# Fitting a minibinder to the response regulator PrrA

An isoleucine stood out from one helix of our target, offering a hydrophobic foothold beside a run of acidic side chains. The target was the DNA-binding response regulator PrrA (RegA) from Labilithrix, possibly a single domain of it, and its partner was a 69-residue minibinder. Every structure here was modelled, and every verdict on binding came from computation rather than experiment.

Target: MLVLDDDEDNVLILEAALQTSGYEVRHARSCAEAQAILTGRTADALVTDLRLGDGTAFDLVAALGKKRPRVAVLVTGFGSPEDKRASAEAGFQAHLVKPVTLELLDRTLRRALEAASVPPSPSSQAPGRA

Starting binder: MTYYEFKREAAKIIRAYRNGNISRSEFKERLEDLLYDFEGDEDPDPSEEDRERAFEYTNYLRSIVKYLQ

The predicted pose of the binder on its target:
């Protein structure tokens, strides 16, 4: 997954916390950096603040188009019904209003990743037959 | 210690661990000490917004410490 926050200290702390939940995590501090990373190697999930120094999370996902991660979670100080509608229309799977605990964030990510994944055919392409 | 100093120190400790400058046990110990110092020291008048954000980041550090046990 990719974590995006324009504050250097915030992004390092959140990245480290998410790694303890078992995620492979990279970070970015701007829309431009996130776009470069995701264009080179996509990610299954994006966790991002709404406002970044060089644009918004909505600008980023619009610019990514088909390269956007299948799961996008917004973590923001803005929680009005209008803000939540905007994030849903931009294709975000969740809109979390600060302060956010790691437990809530992890639970939100796992639920969204499960819903967005292909039906479980693990590896498990084991031909289950009756 | 202020909210911003707390986050700055936490980021320094994380960088030191990632760079290989401190061991896993030192990493845990320094995070525990930082939490103790910050939570035991009444911040000299943080804004309400800073208090809420501090709760978020103390939660993150406690989760890291629990993982490192």
């Amino acid at each position: 997954m990719l974590v995006l926050d324009d504050d250097e200290d915030n992004v390092l702390i959140l990245e480290a916390a998410l790694q303890t939940s078992g995620y492979e995590v990279r970070h970015a501090r701007s829309c431009a950096e996130a776009q470069a990373i995701l264009t080179g190697r996509t990610a299954d999930a994006l966790v991002t603040d709404l406002r970044l120094g060089d644009g918004t999370a909505f600008d980023l996902v619009a610019a990514l188009g088909k390269k956007r991660p299948r799961v996008a979670v917004l973590v923001t100080g803005f929680g009005s019904p209008e803000d939540k509608r905007a994030s849903a229309e931009a294709g975000f799977q969740a809109h979390l209003v600060k302060p956010v605990t790691l437990e809530l964030l992890d639970r939100t990510l796992r639920r969204a990743l499960e819903a967005a994944s292909v039906p479980p055919s693990p590896s498990s392409q084991a031909p289950g037959r009756a | 210690m202020t909210y911003y100093e707390f986050k700055r120190e936490a980021a320094k400790i994380i960088r030191a661990y990632r760079n290989g400058n401190i061991s896993r046990s030192e990493f845990k110990e320094r995070l525990e000490d930082l939490l103790y110092d910050f939570e035991g020291d009444e911040d000299p008048d943080p804004s309400e917004e800073d208090r809420e954000r501090a709760f978020e980041y103390t939660n993150y550090l406690r989760s890291i410490v629990k993982y490192l046990q």

That isoleucine was Ile13. The binder's first helix lay across it and the nearby acids, while its third helix reached the target's loop at Pro99 to Thr101. Each variant was compared with the incumbent, the best design so far. Throughout, mutated residues belong to the binder, and the partners they touch belong to the target.

## K7L, Y57W, S63Q

We began with Lys7, which formed a salt bridge with Asp7. Both it and Tyr57 hydrogen-bonded to Asn10 and touched Ile13, while Ser63 grazed Thr20 and Leu102. The variant was predicted to bind worse. Gln63 settled against Leu102, but Leu7 and Trp57 offered only packing, so lost polar contacts probably explained the drop.

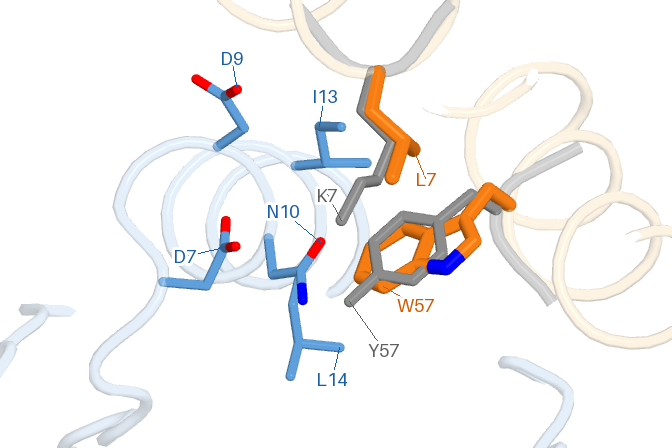
K7L and Y57W near target Asp7, Asn10 and Ile13, with old side chains gray, new ones orange and target residues blue. These views use one predicted model apiece and draw its polar contacts as dashes; a bond that most other predictions lack is treated as absent in the text.

## K7H, E56L, N59S

Here Lys7 changed along with Glu56 and Asn59, which hydrogen-bonded to the backbone of Val100 and Leu102, respectively. Computed binding fell sharply. His7 kept a bond to Asn10 but no salt bridge, Leu56 merely rested on the loop, and Ser59 had no steady partner. Both helices had apparently lost anchors.

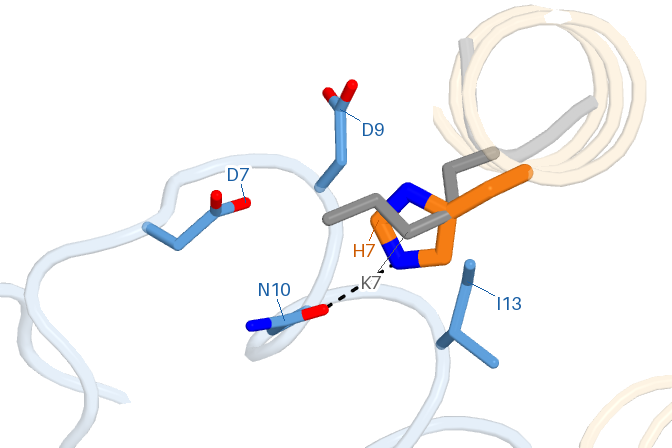
K7H beside target Asp7, Asp9, Asn10 and Ile13.

## K7L, E52Y, E56L

These mutations replaced Asp7's partner Lys7, the loop-bound Glu56, and Glu52, which skimmed Pro99. The variant scored far below the incumbent. Tyr52 and Leu56 both met Pro99, but that packing seemed a poor trade for the salt bridge and backbone bond.

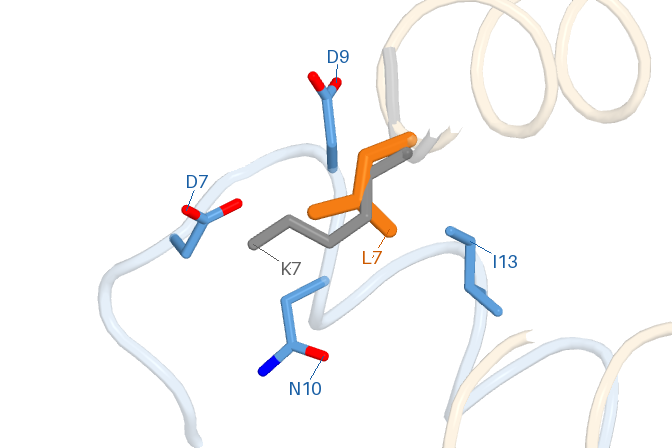
K7L with target Asp7, Asn10 and Ile13.

## K7I, R8Q, R18L

Lys7, Arg8 and Arg18 paired with Asp7, Asp9 and Glu15, respectively. Predicted affinity dropped steeply. Ile7 and Gln8 hardly reached the target, Leu18 lay against Leu12, Glu15 and Ala16, and the binder shifted toward new contacts at Thr20. The charges had probably helped hold it in register.

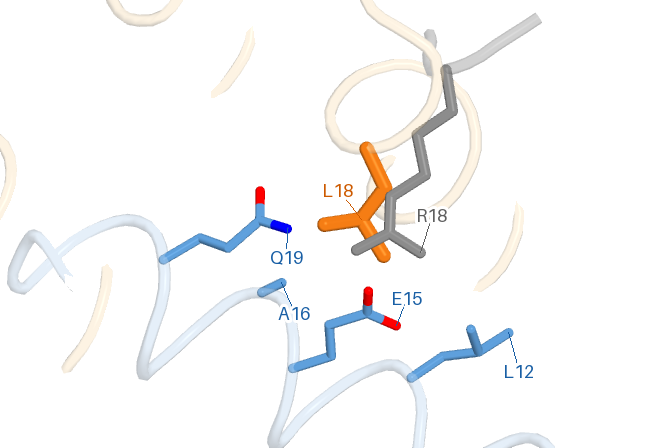
R18L among target Leu12, Glu15, Ala16 and Gln19.

## K7R, E56M, Y57L

Again we had Lys7 at Asp7, Glu56 on the Val100 backbone and Tyr57 bonded to Asn10. This set was predicted to be beneficial, and it became the incumbent. Arg7 kept the salt bridge and spread over Asp9 and Asn10, Met56 lay along Lys98 to Val100, and Leu57 touched Ile13. The binder's Phe55 also joined the loop. Retained charge and broader loop packing plausibly outweighed the lost hydrogen bonds, though no mutation could be credited alone.

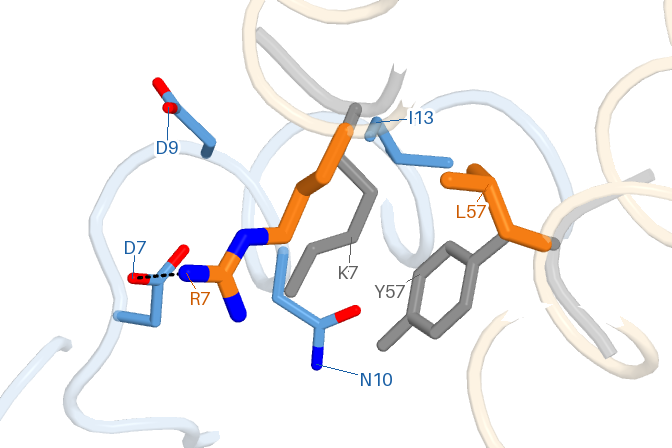
K7R and Y57L near target Asp7, Asn10 and Ile13.

## R18Y, M56F, I64M

In the new incumbent, Arg18 engaged Leu12, Glu15 and Gln19, Met56 followed the loop, and Ile64 covered Ala16, Ala17 and Thr20. The variant was predicted to bind much worse. Tyr18 touched Ala16 and Gln19 without a salt bridge, Phe56 missed Lys98, and Met64 missed Thr20. Any of these losses could have mattered.

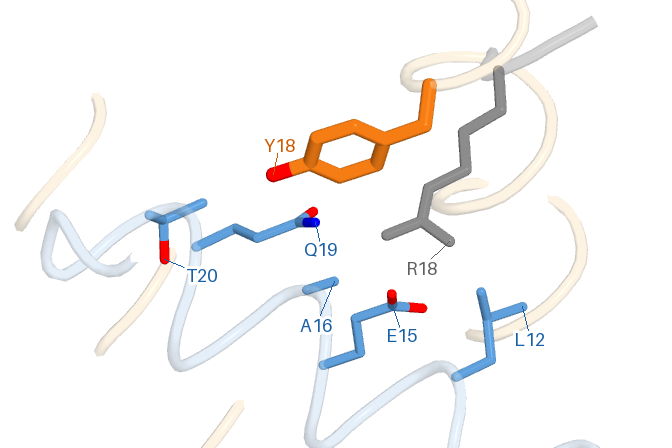
R18Y near target Glu15, Ala16 and Gln19.

## A11E, R15K, N59S

Ala11 sat against Asp9, Arg15 bridged Glu8 and Asp9, and Asn59 held the Leu102 backbone. Computed binding went far down. No reliable pose emerged, so we could only speculate: a glutamate might repel Asp9, and lysine might span neighbouring acids less well than arginine.

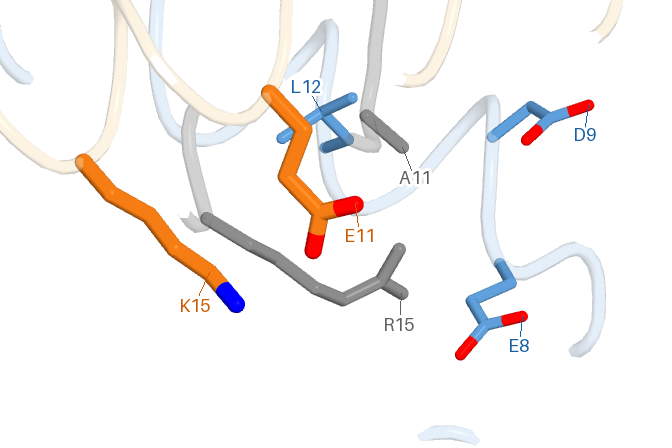
A11E and R15K by target Glu8, Asp9 and Leu12.

## R15I, R18Y, E52A

Arg15 and Arg18 served Glu8, Asp9 and Glu15, while Glu52 now rested on Pro99. The changes were predicted to be strongly deleterious. The placement was too uncertain to read contacts from, but those acids had presumably lost their countercharges.

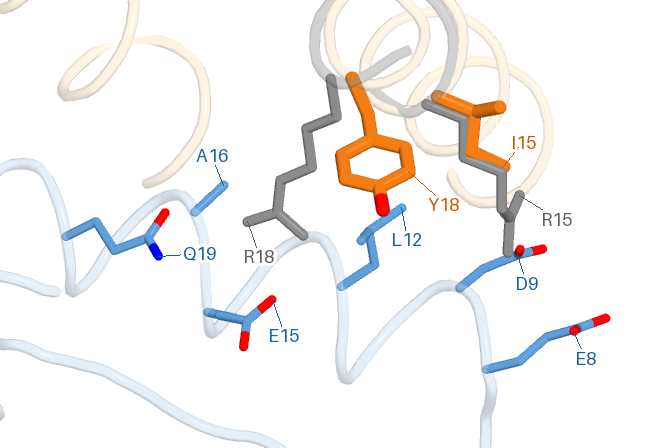
R18Y and R15I, laid onto the earlier design's pose, near target Glu8, Asp9 and Glu15.

## Y3F, A11V, I14V

Tyr3 brushed Asn10, Ala11 touched Asp9, and Ile14 lay over Leu12, Ile13 and Ala16. Despite the conservative chemistry, predicted affinity fell a long way. Phe3 made no lasting contact, Val11 spread onto Leu12 and Ile13, and Val14 kept only Leu12. The binder's Arg15 also lost Asp9, although its Arg7 gained a salt bridge there. Small changes in shape had apparently disturbed a close fit.

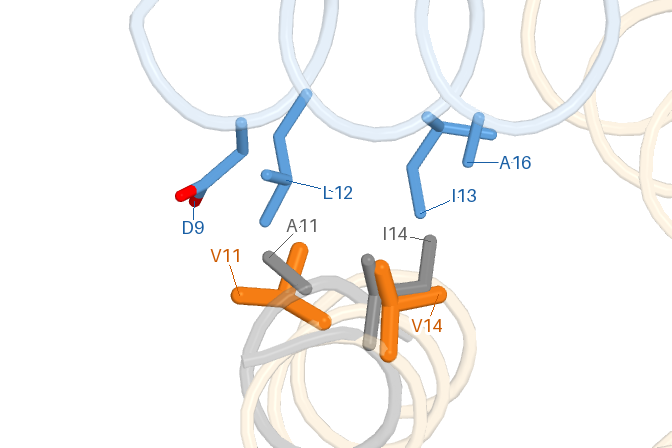
I14V and A11V against target Asp9, Leu12, Ile13 and Ala16.

## E52D, Y60Q, S63A

Glu52 touched Pro99, and Ser63 grazed Thr20 and Leu102. Tyr60 reached Ile13, Leu14, Ala17, Thr101 and Leu102, and bonded to the Val100 backbone. Computed binding went up, and this variant took over as incumbent. Asp52 and Ala63 behaved like their predecessors, while Gln60 touched only Leu14 and Ala17. The contacts did not explain the gain.

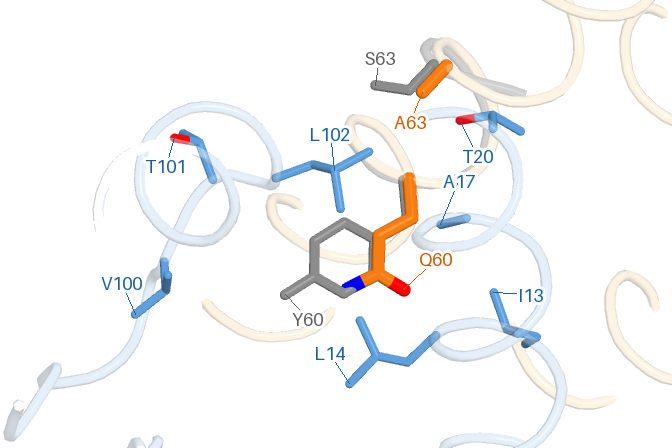
Y60Q and S63A near target Leu14, Ala17, Thr20 and Leu102.

## R7L, R18T, L61H

Arg7 paired with Asp7 and Arg18 with Glu15, while Leu61 scarcely met Ile13. The variant scored well below the incumbent, by a wide margin. It had no trustworthy pose, perhaps because charges were gone from both ends of the acidic stretch.

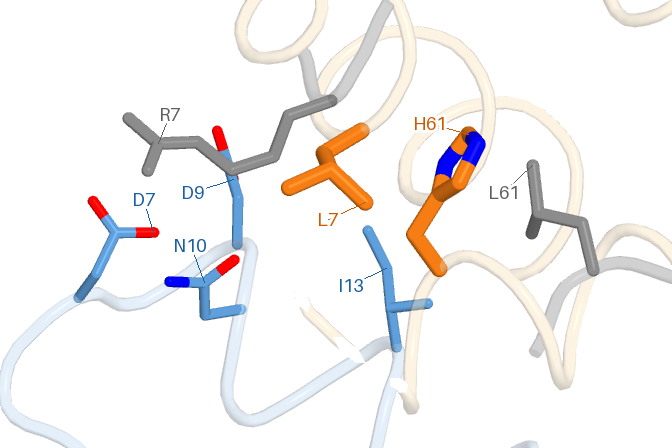
R7L and L61H, laid onto the earlier design's pose, near target Asp7, Asn10 and Ile13.

## R7Y, R8K, M56A

Arg7 and Arg8 bridged to Asp7 and Asp9, and Met56 covered Lys98 to Val100. Predicted affinity fell heavily. Lys8 kept its salt bridge, but Tyr7 gave Asp7 only a hydrogen bond, and Ala56 hardly reached the loop. Missing charge and missing bulk were both plausible causes.

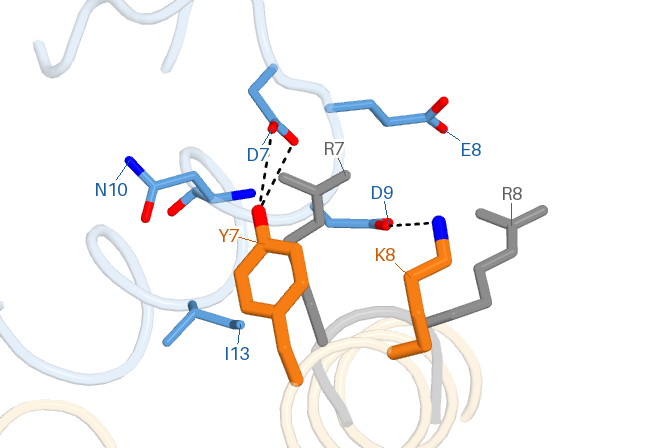
R7Y and R8K beside target Asp7, Asp9 and Asn10.

## R15M, R18Q, F55I

Arg15 and Arg18 flanked Leu12 while pairing with acids, and Phe55 lay on Pro99 and Thr101. This combination was predicted to bind far worse. The model could not place it with confidence, suggesting that long but neutral side chains were poor substitutes for these arginines.

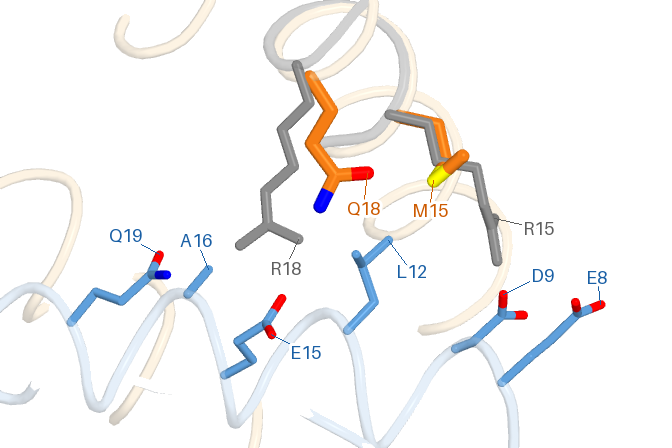
R18Q and R15M, laid onto the earlier design's pose, near target Glu8, Asp9, Leu12 and Glu15.

## R8G, L57I, A63R

Arg8 paired with Asp9, Leu57 touched Ile13, and Ala63 skimmed Thr20 and Leu102. The set was predicted to be about neutral, so the incumbent stayed. Gly8 gave up the salt bridge, Ile57 kept Ile13, and Arg63 bonded to Ser21 and leaned on Leu102. Either Arg8 was dispensable, since the binder's Arg15 also served Asp9, or the new contacts compensated.

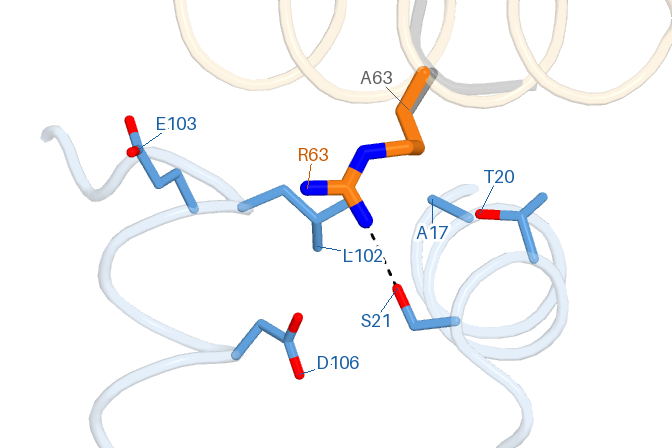
A63R near target Thr20, Ser21 and Leu102.

## R7S, R8M, I14V

Arg7 and Arg8 held Asp7 and Asp9, and Ile14 spanned Leu12, Ile13 and Ala16. Computed binding went down. Ser7 and Met8 only grazed Asp9, and Val14 fell short of Ala16. Since losing Arg8 had been tolerated before, the other mutations were likelier causes.

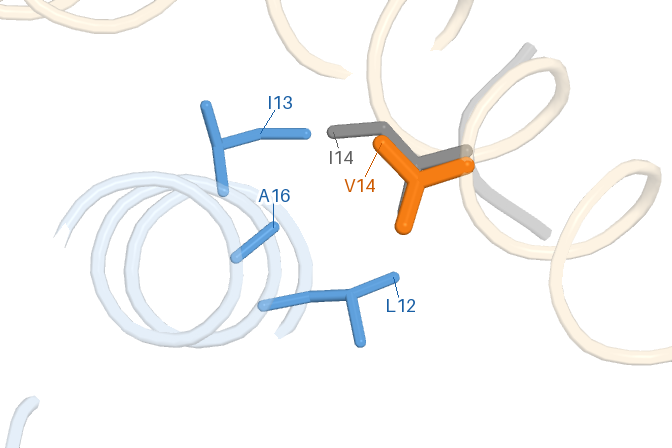
I14V over target Leu12, Ile13 and Ala16.

## R8E, R15M, F55Y

Arg8 and Arg15 shared Asp9, Arg15 also held Glu8, and Phe55 rested on the loop. These mutations were predicted to be severely deleterious. No dependable pose was found; removing positive charge and adding an acid near Asp9 probably turned attraction into repulsion.

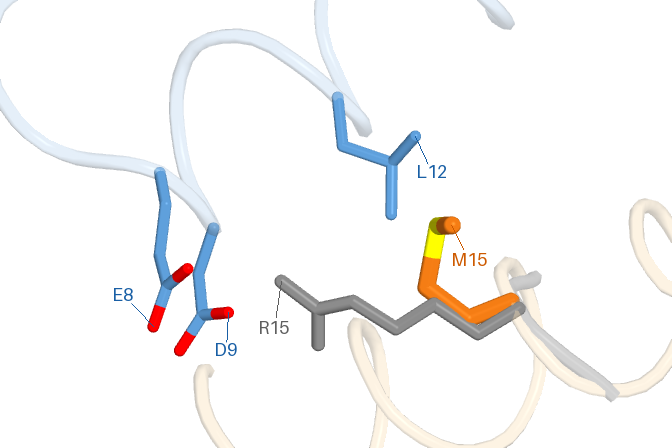
R15M, laid onto the earlier design's pose, by target Glu8, Asp9 and Leu12.

## K7R, E52D, E56M, Y57L, Y60Q, S63A

These mutations together made the best design, which was predicted to bind better than the start and had a confidently modelled interface.

Final binder: MTYYEFRREAAKIIRAYRNGNISRSEFKERLEDLLYDFEGDEDPDPSEEDRDRAFMLTNQLRAIVKYLQ

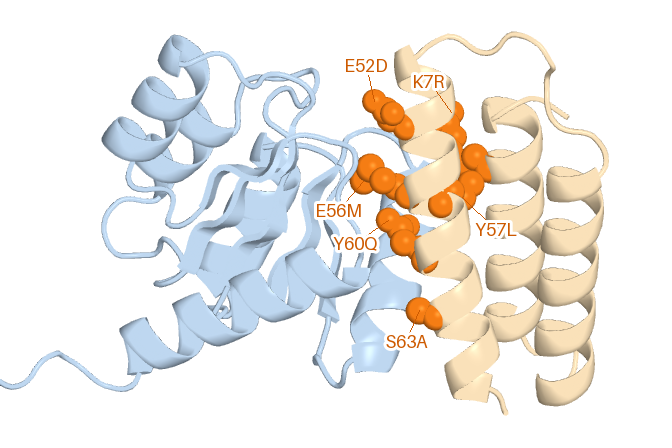
The final complex, target pale blue and binder pale orange, with side chains that differ from the start as orange spheres.

So what did this target want? Because mutations always came in groups, the lessons remained inferences. Above all, the predictions favored positive charge along the acidic stretch: arginine at binder position 7 for Asp7, at 15 for Glu8 and Asp9, and at 18 for Glu15. Every variant that removed the charge at 7, or replaced Arg15 or Arg18, scored lower. Position 8 seemed more forgiving.

Around the target's Ile13 and Ala16, the predictions favored a close hydrophobic fit, with small alanines at binder positions 10 and 11, isoleucines at 14 and 64, and leucine or isoleucine at 57. Against the target's loop, they favored the binder's Phe55, a long, flexible Met56, and Asn59 for its backbone hydrogen bond. Position 60 did not need an aromatic ring.

They weighed against adding acids near the target's Asp9, shortening the binder's Ile14 or Asn59, and trading the main salt bridges for hydrophobic packing.